User: The target is a DUF669 domain-containing protein from Gemella. Its site mixes greasy side chains with both acids and bases, so how can a minibinder cover the nonpolar surface without stranding a charge?

Target sequence: MAIDFSKYDREVDLEGLKEDTQKAIENGGEFEEVPPGTYEVAISELELTMSKSDKPMVKIWYTILSGDYENNKIFQYQLVDKGQKLAIIKPLLEKLSDGEIEVSFESFAQYANLIDEIKEFAEENSLEYSLEYGENKKGFKTYKILEVFEG

Starting binder: GSEEDARQFIALLNNDEALDIVERSIENRLPSEEIVRLLREKFPYVPESVLRYFANAYGSQLQDEEEEELEQQ

Predicted complex (target, then binder):
Amino acid sequence: MAIDFSKYDREVDLEGLKEDTQKAIENGGEFEEVPPGTYEVAISELELTMSKSDKPMVKIWYTILSGDYENNKIFQYQLVDKGQKLAIIKPLLEKLSDGEIEVSFESFAQYANLIDEIKEFAEENSLEYSLEYGENKKGFKTYKILEVFEG
Amino acid sequence: GSEEDARQFIALLNNDEALDIVERSIENRLPSEEIVRLLREKFPYVPESVLRYFANAYGSQLQDEEEEELEQQ
Repeated sequence: MAIDFSKYDREVDLEGLKEDTQKAIENGGEFEEVPPGTYEVAISELELTMSKSDKPMVKIWYTILSGDYENNKIFQYQLVDKGQKLAIIKPLLEKLSDGEIEVSFESFAQYANLIDEIKEFAEENSLEYSLEYGENKKGFKTYKILEVFEG
Repeated sequence: GSEEDARQFIALLNNDEALDIVERSIENRLPSEEIVRLLREKFPYVPESVLRYFANAYGSQLQDEEEEELEQQ
């Protein structure tokens, strides 16, 4: 049984952005750009999806839990269309389950289910993270999980 | 306030010209400050903070780090 990624006929997740924006307002969140820094976060979105260029991409959205930017979002998208990129995101995904779920790639169908499993694990265990959110010399955002906590 | 800002953000997500500005800018590898400048030219009534948040949220879905690295080789 093949996963039908061709059902993804949109290039970006506009509806997800609209829904998360509405939730932020209902929770009294501020609507500001998050500067580089270290933040206490939880995962609000984690899934395998398609980029604008029809390449497989891991989507991770973090919600800031405290401080001046409480309830704001940090957005991470990582292409996984090549083995090098799969290897790059693997330790981050494993940290998202506190090392309890080994991340392997056998097929995109299997990988999508694995990512969903990580999200379920993080939600069931109320995992929270210390996220280092930075910027490289080219102005692109960087993301590093420093610590994992149970909430 | 923040409710009005959220409505303006959602309006940008429904605005083809706003989406196109960010898409073309990412394709042309413009830095974030230039993207915000272009958005301000077209949407001067929208607070800059909302435009920055829009450019960051939508633009992050469009970036391709592999293409950026290849072009620098």

Expert: Burying a charge costs it its surrounding water, so placement matters. All structures and binding effects discussed here are computed, not measured.

User: The first candidate swaps binder residue E65 in helix 4: E65D. What happens?

Expert: The starting binder has no reliable placement on the target, so its contacts are unknown. Predicted binding is about the same. The shorter acid leaves the placement unresolved, and the start remains the working design.

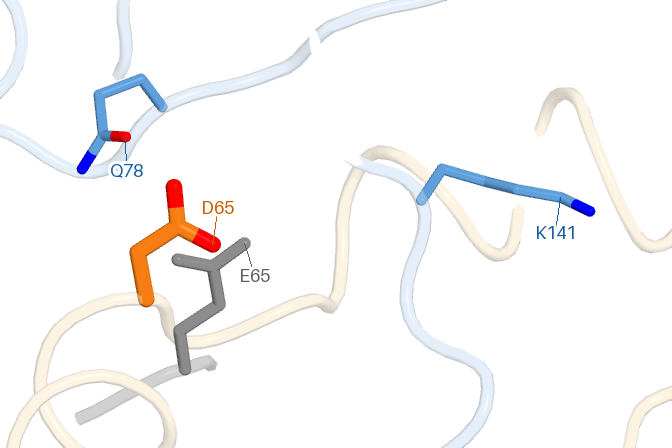
E65D with target Q78 and K141; in close-ups the old side chain is gray, the new one orange and target residues blue. Here and below, any dashes link polar atoms that lie close in one sampled model; only those that persist from model to model count as bonds in the text.

User: What about Y53F and Q61L in helix 4, with E69Y in the tail?

Expert: Together they are predicted to be harmful and are dropped. This greasier candidate also lacks a clear placement, so contacts cannot explain why.

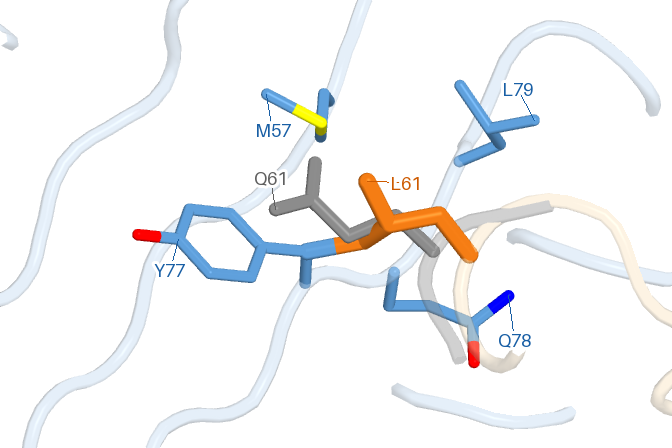
Q61L with target M57, Y77, Q78 and L79, the old binder overlaid on the new pose.

User: And Q61L with D64Q, also in helix 4, and F9Y in helix 1?

Expert: Predicted binding is stronger, making this the working design. Binder Y9 rests against target T21 and F31, and binder L61 against target V12, L17 and Y77. Binder Q64 hydrogen-bonds to target Q78 and the backbone of Y77 and L79. An amide can donate hydrogen bonds where aspartate cannot, which may help, but no swap can be credited alone.

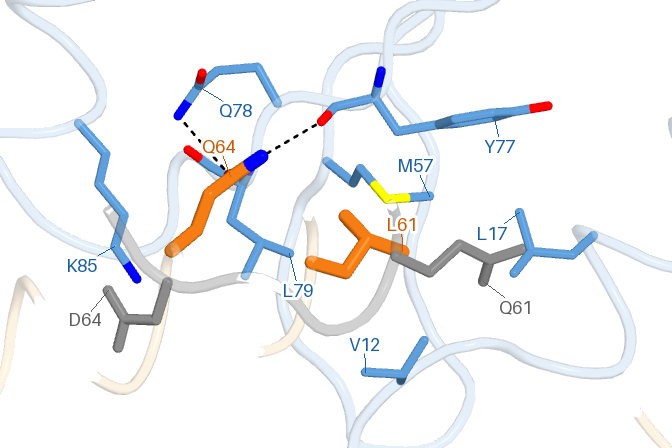
Q61L and D64Q with target V12, L17, M57, Y77, Q78, L79 and K85.

User: Binder Y53 now touches target F31 and F75. What does Y53M do?

Expert: It makes predicted binding much stronger and is kept. M53 lies against target F31, E32 and E33, and binder S49 gains contact with that E33. A flexible chain probably fits this target loop better than a rigid ring.

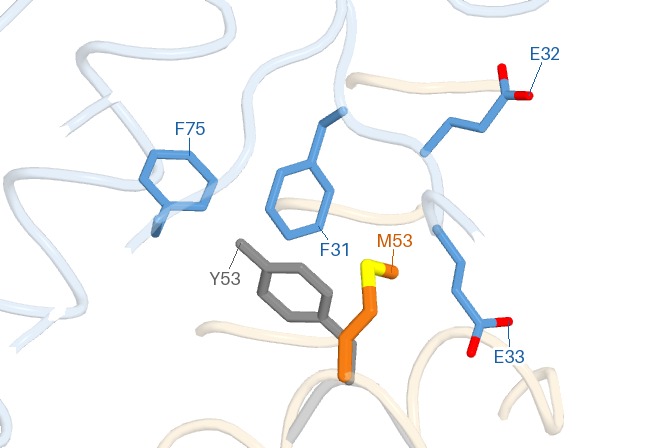
Y53M with target F31, E32, E33 and F75.

User: Next come M53P, L19I and E68V. L19 in helix 2 touches target R10 and L14, while E68 in the tail salt-bridges target K82 and K85, near D81.

Expert: Predicted binding is far weaker, so none stays. The binder loses its defined placement. Proline plausibly disrupts helix 4, though the other swaps may contribute.

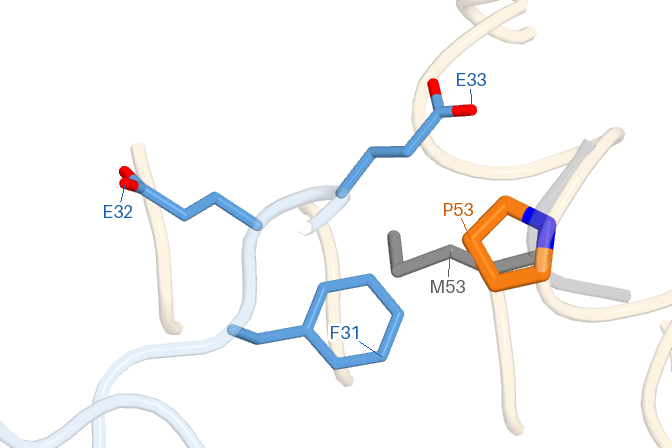
M53P with target F31, E32 and E33.

User: G59 in helix 4 only grazes target F140. How does G59H fare?

Expert: It is predicted to be very harmful, and glycine stays. Histidine reaches F140, but binder I26 loses its hold on that ring. Although binder L61 gains contact with target L17, the added bulk seems to displace existing packing.

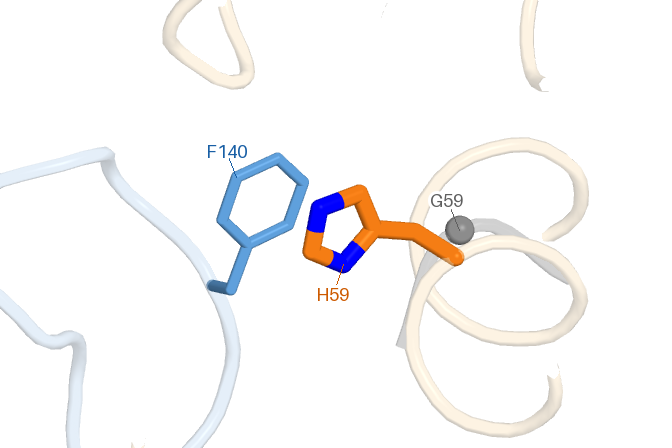
G59H with target F140.

User: R52 in helix 4 forms a salt bridge with target E33. What about R52K?

Expert: The swap is predicted to be harmless, but is not adopted. Lysine hardly reaches E33, while binder R29 and S32 gain hydrogen bonds to target K138 and binder L61 meets target L79. These gains may offset the lost bridge.

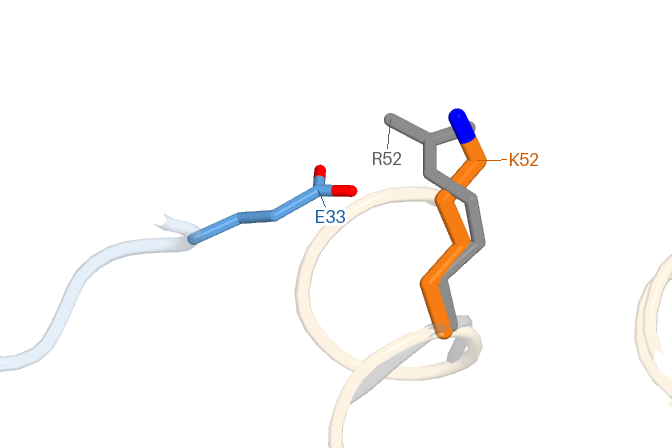
R52K with target E33.

User: Consider Y9R, N14D and Y58W. Y9 touches target T21 and F31, N14 in helix 1 hydrogen-bonds to target K18, and Y58 in helix 4 touches target L14.

Expert: This candidate has far weaker predicted binding and is discarded. No dependable complex emerges. New charges in helix 1 or the larger ring could be responsible.

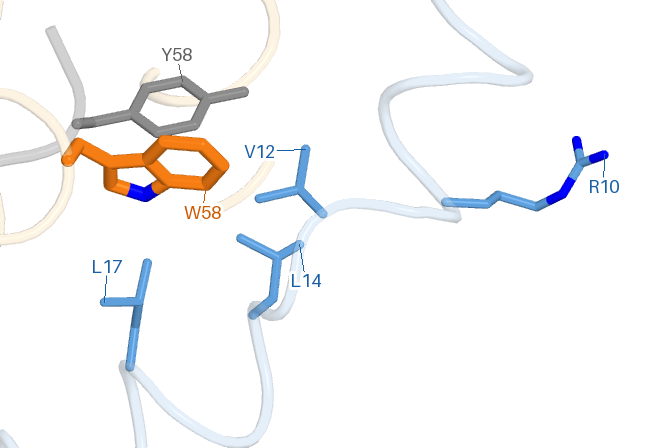
Y58W with target R10, V12, L14 and L17.

User: N56 in helix 4 brushes target G139, F140 and K141. What follows from N56I?

Expert: It is predicted to be helpful and joins the working design. Isoleucine leans on target K141, perhaps using the lysine's hydrocarbon stem. Binder R29 and S32 also hydrogen-bond to target K138, and binder L61 gains contact with target L17.

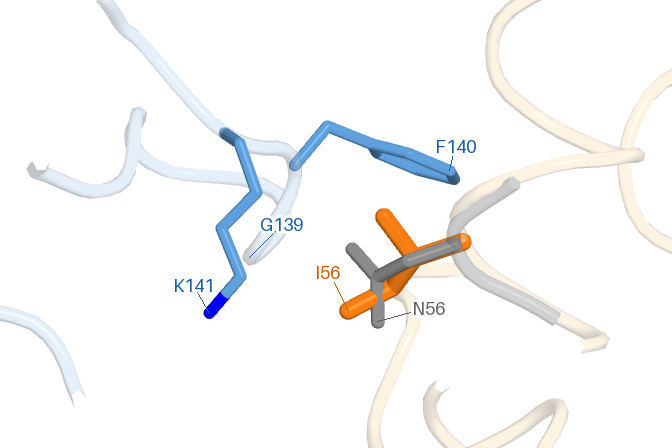
N56I with target G139, F140 and K141.

User: How about N14Q, R52E and, in helix 4, L62F? The old residues contact target K18, E33 and V12, respectively.

Expert: The combination is predicted to be very harmful and is rejected. Its placement becomes uncertain. Repulsion between binder E52 and target E33 is a reasonable suspect, though not tested alone.

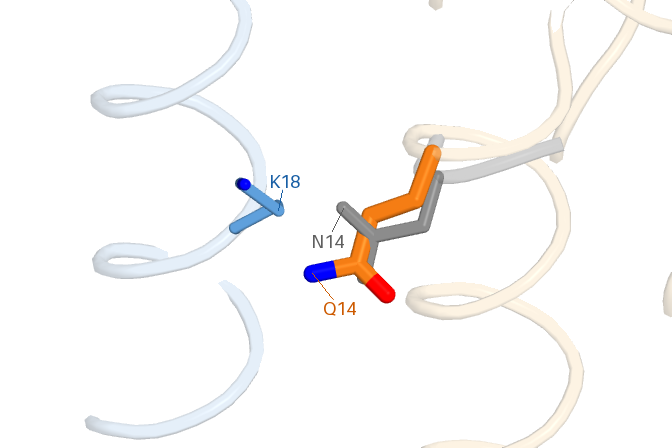
N14Q with target K18.

User: Now D5N, E27L and Q63L. D5 in helix 1 skims target F31, E27 in helix 2 has no lasting contact, and Q63 in helix 4 touches target F140.

Expert: Predicted binding is stronger, and all three carry forward. Binder N5 hydrogen-bonds to the backbone of target F31, L63 keeps the contact with target F140, and L27 remains without a partner. Removing an acid near the target's acidic loop may help, as may leucine beside a ring, but their shares are unknown.

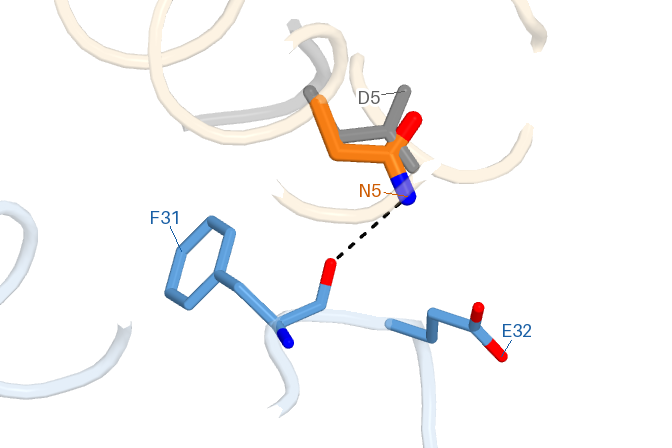
D5N with target F31 and E32.

User: Binder E68 has no persistent contact in this working design. Does E68A matter?

Expert: Predicted binding is essentially unchanged, so E68 stays. Alanine just brushes target K82 and K85, suggesting that this tail position contributes little.

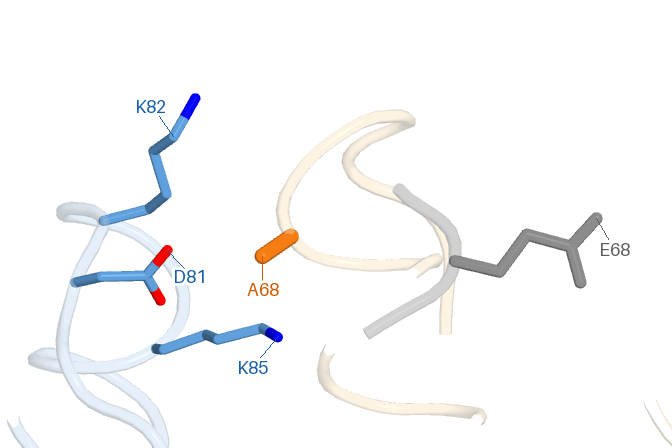
E68A with target D81, K82 and K85, the old binder overlaid on the new pose.

User: And L62G, where the leucine sits against target V12?

Expert: Predicted binding is weaker, and leucine is retained. Glycine loses that contact, and binder N14, E23 and L61 lose packing against target K18, R10 and L17, respectively. Removing the side chain and loosening the helix probably unsettles the wider interface.

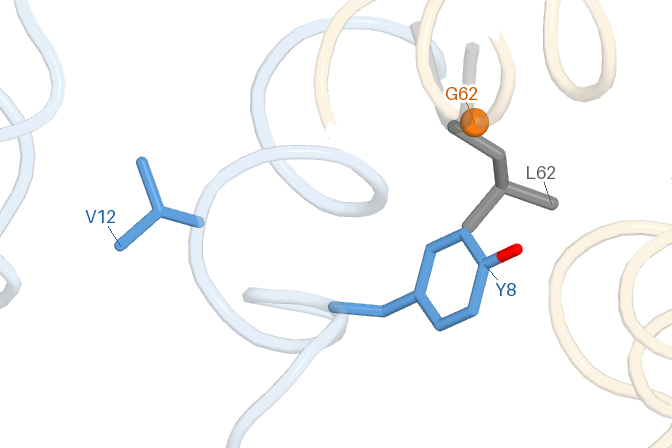
L62G with target Y8 and V12.

User: D20 in helix 2 salt-bridges target R10. What does D20M change?

Expert: It is predicted to be harmless, without replacing the working design. Methionine scarcely meets R10. The bridge may be dispensable because other helix 2 acids lie nearby.

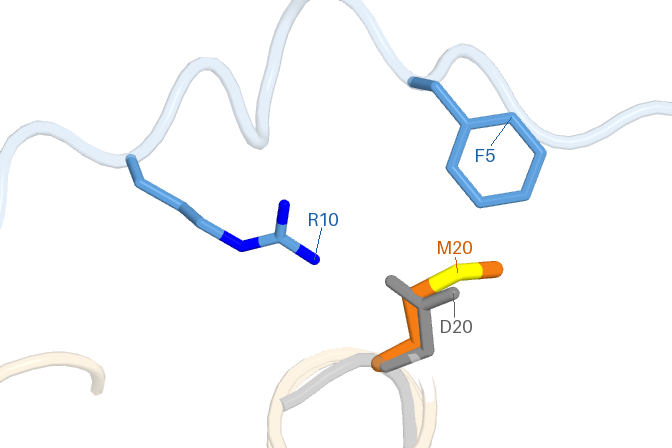
D20M with target F5 and R10.

User: Take S2N, I10Q and Q64Y. In helix 1, S2 hydrogen-bonds to target E30 and the F31 backbone, and I10 touches target K18, T21 and Q22. Q64 bonds to the target strand at Y77 to L79.

Expert: Predicted binding is much weaker, and the candidate is set aside. It has no trustworthy placement. Losing either the nonpolar packing of binder I10 or those hydrogen bonds could explain it.

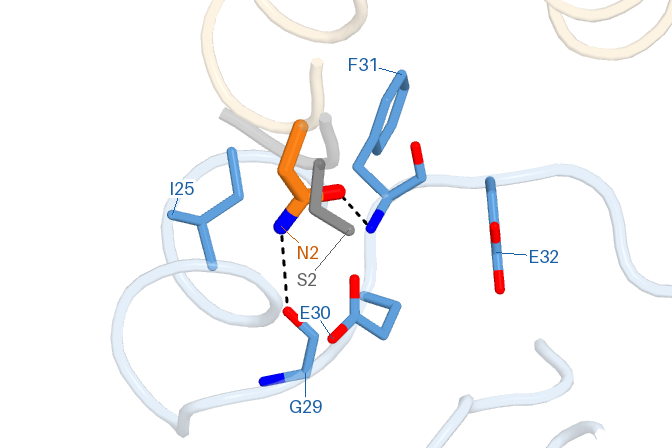
S2N with target I25, G29, E30, F31 and E32.

User: What of S2Q, I10E and D20Q, altering those same helix 1 contacts and the bridge to target R10?

Expert: They are predicted to be very harmful together and are not kept. The placement is again unresolved. Both candidates enlarge binder S2 and make I10 polar, implicating those positions without separating them.

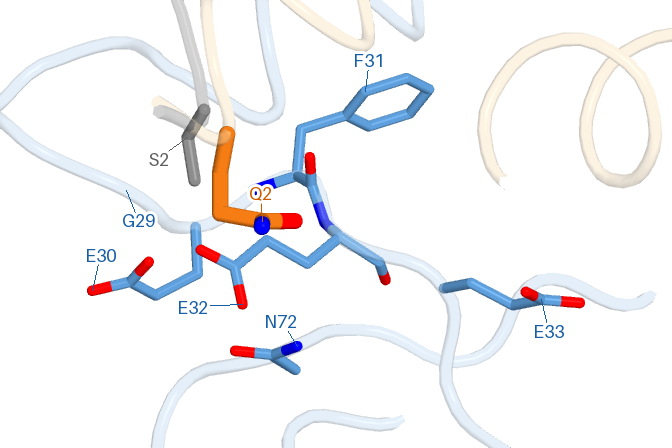
S2Q with target G29, E30, F31, E32, E33 and N72, the candidate overlaid on the earlier pose.

User: Which design comes out best overall?

Expert: The one carrying D5N, F9Y, E27L, Y53M, N56I, Q61L, Q63L and D64Q. Its predicted binding is far stronger than the start's, and its interface is modelled with confidence.

Final binder: GSEENARQYIALLNNDEALDIVERSILNRLPSEEIVRLLREKFPYVPESVLRMFAIAYGSLLLQEEEEELEQQ

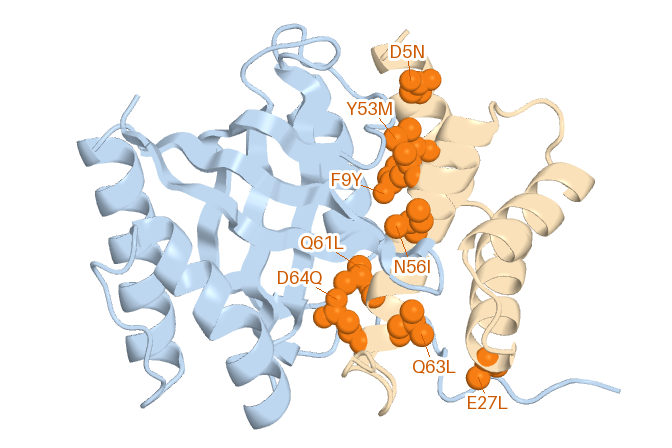
The final complex, with the target pale blue, the binder pale orange and side chains that differ from the start as orange spheres.

User: So what does this target want?

Expert: The predictions favor fitted nonpolar contacts edged with hydrogen bonds. Single swaps give the clearest support: binder M53 by target F31 to E33, I56 by target K141, L62 by target V12, and tiny G59 leaving room at target F140.

Grouped swaps suggest, less firmly, small polar residues at binder positions 2 and 5 for the target's F31 backbone, Y9 and I10 against the helix around target T21, leucines at 61 and 63, and glutamine at 64 for the target strand. Binder positions 20 and 68 look tolerant, and 52 accepts arginine or lysine.

The predictions argue against bulk at binder position 59 and glycine at 62 and, more tentatively, against proline at 53, an acid at 52 or a polar side chain at 10.